The surface that the binder covered on its target, a bacterial TIGR02265 family protein, was mostly helical, with a few adjoining loops. It mixed aromatic and aliphatic side chains with some polar and basic ones.

Target sequence: MNVKGTALAVLPIFIESKFGKEGLNKWLESLNTEAVALYQEANTIKLNQWYPLKESYLEPTAALCELFYDNDPKGAWEVGRFSADYALKGVYKAFVKMTSVSFFIKRASLLMTTYYQPSTMELKSSTYSQAVLHMTEFPEAHHLIESRIGGWIQRSLEIHGCKEVAVETTKSLADDDPHTEFILSWK

The starting design was a 66-residue minibinder of two helices joined by a loop, and it could not be placed reliably on the target.

Starting sequence: MSKKKKKIKKEFDKLAEEYFNYLFKNQEKGLKIELPIDANSKKVVKFLKKAQKMLARLIKLKKALQ

Folding the sequences together gives this model.
């Protein structure tokens, strides 16, 4: 599978923001040879380019979880939350706040599929306070990727103005379920 | 809602869909604005100008619905 450079570029920014330059250097030192080439030199990542998912994204994410989060997938969730704040600025934030929650969730689910190739995500149901998303195609599914998607969804709904946002992963392609299921709820 | 406001609401919803699709198709240019990379490129400037024009129209339509 491949991941878009836009998803990679946020990783070193997140790590420096949360753990400082010392944390960033420690993370860089832990990376495989391919990932070091992408992340060590500023502006090497081309935002429109596709990169190998495992070597460029999954392994570097696992490394940050190991170094800073005691191997907890929560590290990927926090990257997802940070990524939403980064992506939903300026004209994006102003627009998001002008639309309904259901309008936004439908479009946000489609947006997730632009970061990962191949991938498919579907909005299965939506109410005034709940939604169900299914990720039905993701050949290299992994709990860290699901965690990052969950964090991005949670923070994006908060930015929209939703309160007490919860995102629960109740089925997972990484656990050999037929699809990944995210159950979204808010007040 | 009056006939006039129903018409404005329909226009707002259509333009909101078009604007979301435009922002989505051009997300990499939107991220370049927020990153200290290539923010002054002709492609990024063109994207931002069109996005701001569409947003200004959406704001006017939303005010007309209030």
């Amino acid at each position: 599978m491949n991941v878009k450079g836009t998803a990679l570029a946020v990783l070193p920014i997140f790590i420096e923001s949360k753990f400082g330059k010392e944390g960033l250097n420690k993370w860089l030192e832990s990376l495989n040879t391919e990932a070091v080439a992408l992340y060590q030199e500023a502006n090497t990542i081309k935002l429109n380019q596709w990169y190998p998912l495992k070597e460029s994204y999954l392994e570097p994410t696992a490394a940050l979880c190991e170094l800073f989060y005691d191997n907890d997938p929560k590290g990927a969730w926090e990257v997802g939350r940070f990524s939403a704040d980064y992506a939903l600025k300026g004209v994006y934030k102003a627009f998001v706040k002008m639309t309904s929650v259901s309008f936004f969730i439908k479009r946000a689910s489609l947006l997730m599929t632009t970061y990962y190739q191949p991938s498919t995500m579907e909005l299965k149901s939506s109410t005034y306070s709940q939604a169900v998303l299914h990720m039905t195609e993701f050949p290299e599914a992994h709990h860290l990727i699901e965690s990052r998607i969950g964090g991005w969804i949670q923070r994006s709904l908060e930015i929209h103005g939703c309160k007490e946002v919860a995102v629960e992963t109740t089925k997972s392609l990484a656990d050999d379920d037929p699809h990944t299921e995210f159950i979204l709820s808010w007040k | 809602m009056s006939k006039k406001k129903k018409k404005i609401k329909k226009e707002f919803d259509k333009l909101a869909e078009e604007y979301f699709n435009y922002l989505f198709k051009n997300q990499e240019k939107g991220l370049k604005i927020e990153l200290p990379i290539d923010a002054n490129s002709k492609k990024v400037v063109k994207f931002l100008k069109k996005a701001q024009k569409m947003l200004a129209r959406l704001i006017k339509l939303k005010k007309a619905l209030q």

All structures and binding effects were computed, and none was tested experimentally. Each round altered the working design, meaning the best binder so far.

## Round 1: positions 12, 19 and 62

It was F to L at position 12, Y to R at 19 and K to E at 62 that were evaluated, and the result was a looser predicted binder than the start. Neither design had a dependable placement, so contacts could not explain why. The substitutions were dropped.

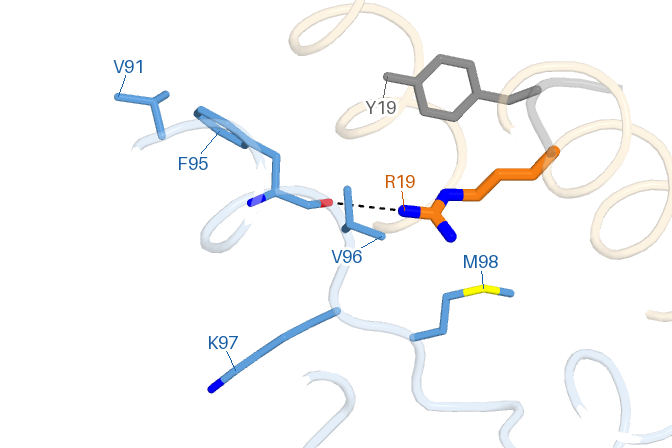
Y to R at position 19, old side chain gray and new orange, with target V91, F95 and M98 in blue. Here and below, any dashes link polar atoms that lie close in one sampled model; the text follows the consensus of the predictions, so the two can differ.

## Round 2: position 54

Under M to Q at position 54, interaction with the target was predicted to be favoured, and the substitution was kept. The binder now had a defined placement, yet this helix 2 glutamine made no consistent contact with the target, so its benefit may have been indirect.

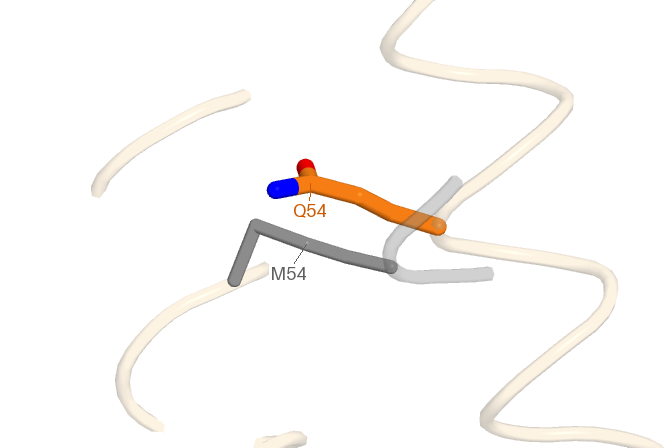
M to Q at position 54, with no target residue near enough to draw.

## Round 3: position 35

L to I at position 35 was tried; modelled binding dropped. The loop leucine had rested against target I13 and Y86, whereas isoleucine only grazed Y86. Branching closer to the backbone probably cost it reach, and leucine stayed.

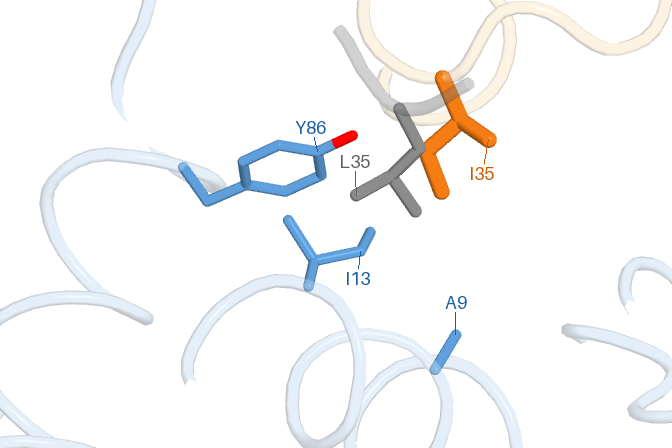
L to I at position 35, with target A9, I13 and Y86.

## Round 4: positions 28, 31 and 47

What E to Y at position 28, L to Q at 31 and F to M at 47 did, basically, was reduce predicted binding. The glutamate had met target L47 and hydrogen-bonded to N48, the leucine had covered target T6 and Y86, and the phenylalanine had touched target Y92. No replacement held a lasting contact. The binder also shifted, its L55 leaving target A94 and F95, and no single substitution could be blamed.

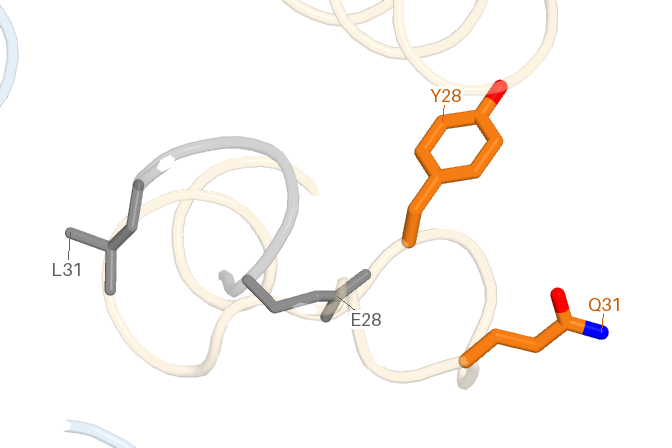
E to Y at position 28 and L to Q at 31, the old binder overlaid on the new pose, with no target residue near enough to draw.

## Round 5: position 24

Seemingly, with F to R at position 24, predicted affinity was far lower than the working design's. This helix 1 ring had nestled among target L88, Y92 and L111, and the variant had no reliable placement. A charged side chain probably suited that hydrophobic patch poorly.

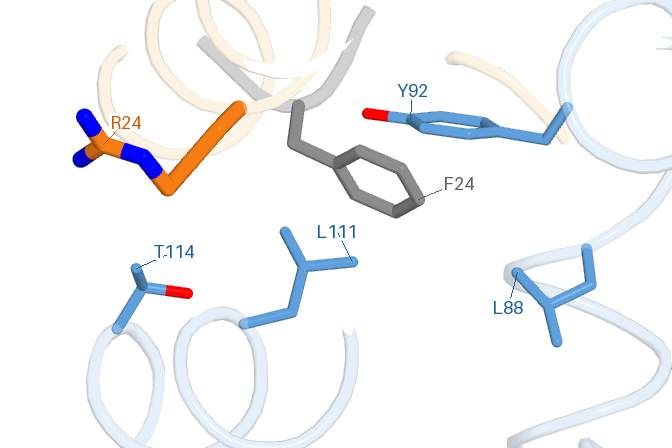
F to R at position 24, with target L88, Y92, L111 and T114.

## Round 6: position 12

Following F to M at position 12, the binder was predicted to bind much more weakly. The helix 1 phenylalanine had leaned on target M98, and with methionine the binding mode became uncertain. Flexible methionine may have been a poor stand-in for a flat, rigid ring.

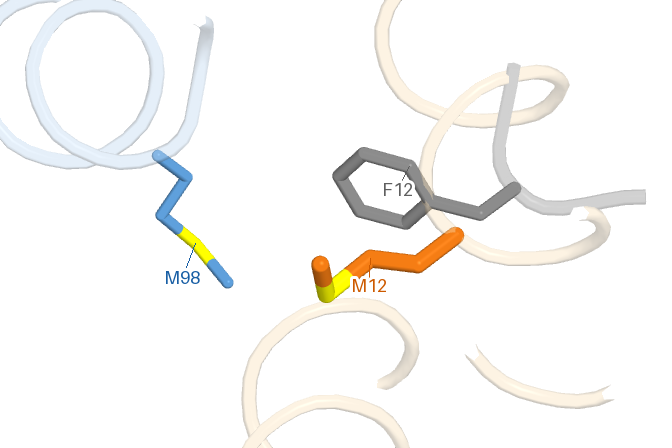
F to M at position 12, with target M98.

## Round 7: position 27

It was Q to E at position 27 that was evaluated, and it gave a looser predicted binder. Glutamate kept the hydrogen bond from helix 1 to target Y115 and also lay against that residue. Elsewhere, binder E34 gained a salt bridge to target K89, while binder L55 lost target V91. That loss, or the cost of partly burying a charge, may have outweighed the gains.

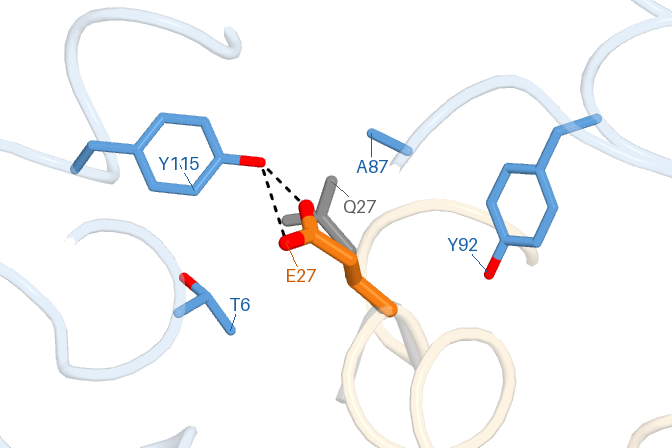
Q to E at position 27, with target T6, A87, Y92 and Y115.

## Round 8: position 17

Under E to D at position 17, the modelled interaction was favoured, and aspartate joined Q54 in the working design. Both acids formed a salt bridge from helix 1 to target R107, so the contacts did not explain the gain. The shorter side chain perhaps gave up less freedom in pairing.

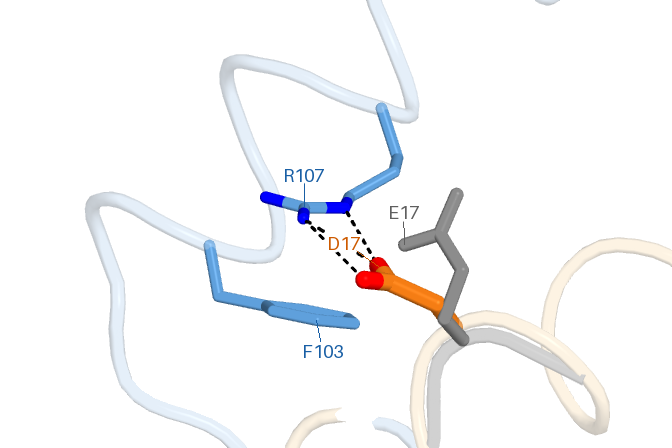
E to D at position 17, with target F103 and R107.

## Round 9: position 24

F to D at position 24 was tried; computed binding fell sharply. Aspartate hydrogen-bonded to target Y92, paired with R107 and still touched L111, but lost the ring's packing against L88 and Y92. Binder N21 and Q27 gained hydrogen bonds, while binder F20, L23 and P36 parted from target L111, F95 and I13, respectively. Polar contacts apparently could not replace hydrophobic burial.

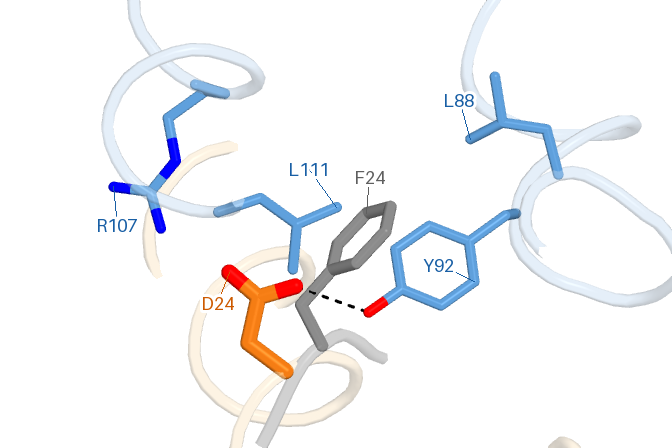
F to D at position 24, with target L88, Y92, R107 and L111.

## Round 10: position 28

What E to D at position 28 did, basically, was reduce expected binding. Both acids sat against the target loop at L47 and N48. Binder F20 gained target F104 and L110, and binder Q27 reached target Y92, but binder F12, E34 and L35 lost target M98, K89 and I13, respectively. The cost seemed to lie away from the substitution itself.

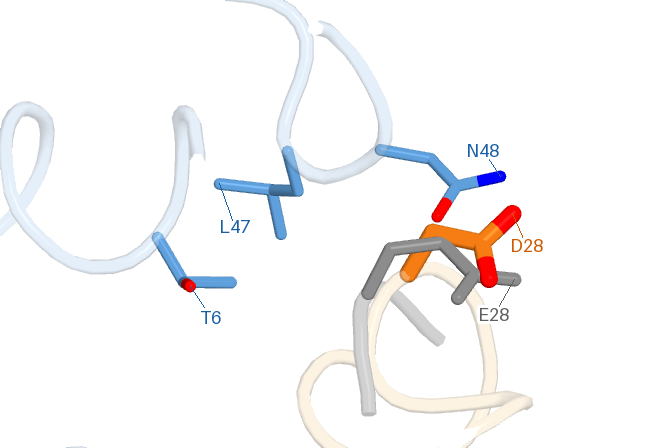
E to D at position 28, with target T6, L47 and N48.

## Round 11: position 31

Seemingly, L to I at position 31 left predicted affinity far below the working design's. Leucine, late in helix 1, had fitted against target T6 and Y86, whereas the variant found no settled placement. As the two are isomers, shape or isoleucine's weaker helix preference was the likely cause.

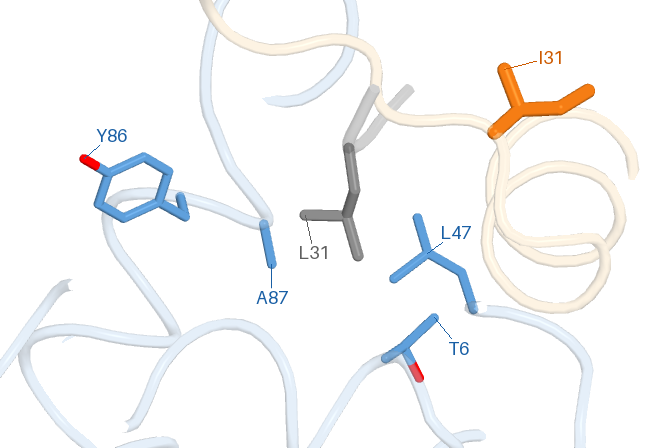
L to I at position 31, the variant overlaid on the earlier pose, with target T6, L47, Y86 and A87.

## Round 12: positions 17, 55 and 58

Following D to T at position 17, L to I at 55 and L to Y at 58, modelled binding was much weaker. The aspartate had paired with target R107, while in helix 2 binder L55 had covered target V91, A94 and F95, and binder L58 had met that same F95. The variant could not be placed with confidence; lost charge, altered shape or both may have been responsible.

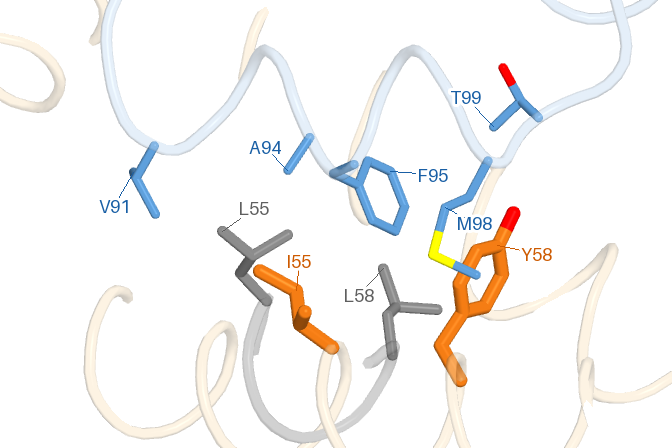
L to I at position 55 and L to Y at 58, with target V91, A94, F95 and M98.

## Round 13: positions 31, 34 and 55

It was L to A at position 31, E to H at 34 and L to M at 55 that were evaluated, and they made a looser predicted binder. Alanine lost target T6 and merely brushed L47 and Y86. Histidine kept target K89 and added Y86, and methionine traded target V91 for M98. The small alanine plausibly left a gap, though its effect was not isolated.

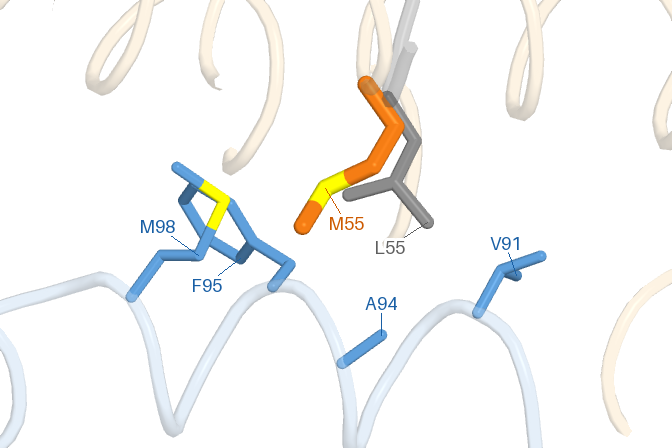
L to M at position 55, with target V91, A94, F95 and M98.

## Round 14: position 27

Under Q to M at position 27, interaction was predicted to be strongly disfavoured. Methionine lay against target A87 and Y92, giving up glutamine's hydrogen bond and packing with Y115. Binder E34 gained a salt bridge to target K89, but binder A16, P36 and L55 lost target F95, I13 and V91, respectively. These scattered losses suggested a poorer overall fit.

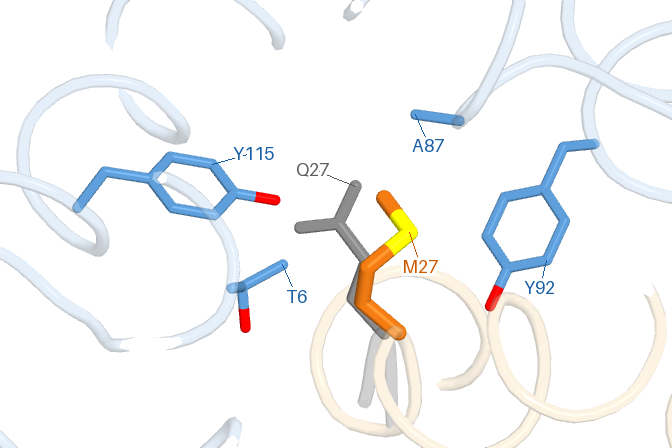
Q to M at position 27, with target T6, A87, Y92 and Y115.

## Round 15: positions 24, 47 and 55

F to Y at position 24, F to H at 47 and L to V at 55 were tried; modelled binding dropped steeply, leaving no trustworthy placement. Both phenylalanines had touched target Y92, and the leucine had covered target V91, A94 and F95. More polar rings and a shorter side chain probably matched this greasy surface poorly, but their effects could not be separated.

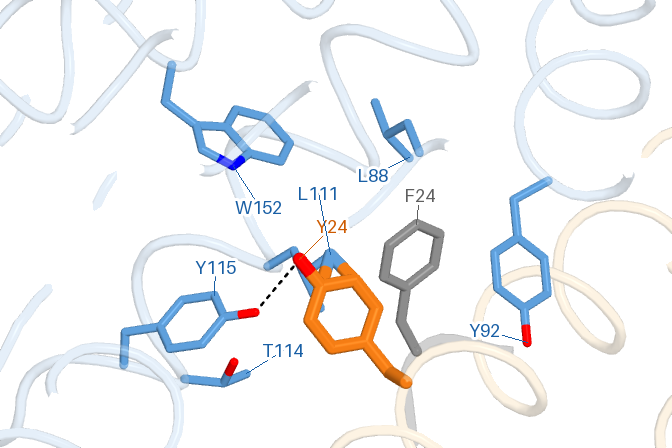
F to Y at position 24, with target L88, Y92, L111 and Y115.

## Round 16: positions 27, 28 and 32

What Q to M at position 27, E to D at 28 and K to S at 32 did, basically, was boost predicted binding greatly, and all were kept. Methionine now reached target Y115 as well as A87 and Y92. Aspartate stayed against target L47 and N48, and serine only skimmed L47, where lysine had rested. Binder F20 and F24 both gained target F104, and the former added target L110, while binder P36 and L55 lost target I13 and F95, respectively.

The first two substitutions had each done worse alone, and serine was never tried alone. Together, the changes may have let helix 1 settle more snugly, but none could take sole credit.

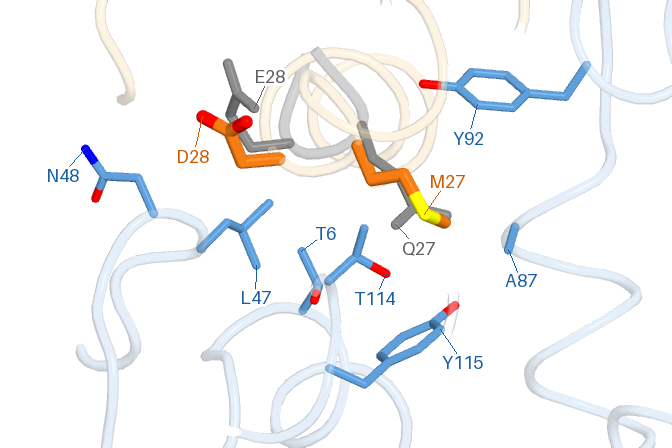
Q to M at position 27 and E to D at 28, with target L47, N48, A87, Y92 and Y115.

## The final design

The round 16 design was the best overall, predicted to bind far better than the start. It carried the new residues D17, M27, D28, S32 and Q54.

Final sequence: MSKKKKKIKKEFDKLADEYFNYLFKNMDKGLSIELPIDANSKKVVKFLKKAQKQLARLIKLKKALQ

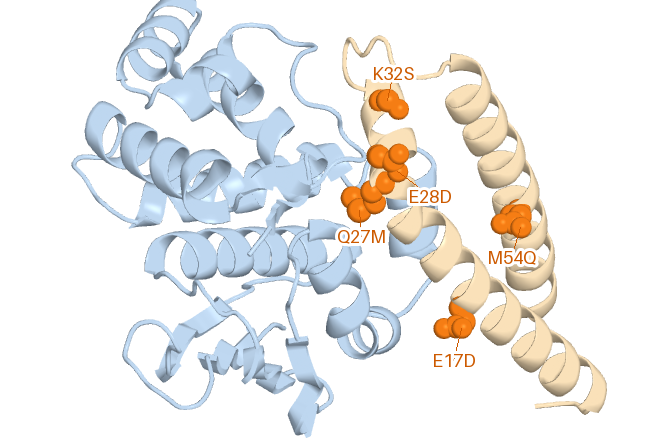
The whole final complex, target pale blue and binder pale orange, with side chains that differ from the start as orange spheres.

## What this target wants

The predictions favoured an aromatic core on helix 1: binder F20 against target F95, F103, F104, L110 and L111, binder F24 among target L88, Y92, F104 and L111, and binder F12 on target M98. They preferred leucines at positions 31 and 35 beside target Y86, and aspartate at 17 opposite target R107. On helix 2, hydrophobic F47, L55 and L58 covered the target stretch from V91 to M98, though these were varied only in groups.

The predictions argued against charge at position 24, methionine at 12, glutamate at 27 and isoleucine at 31 or 35. Methionine at 27 and aspartate at 28 were disfavoured singly, but favoured together with serine at 32.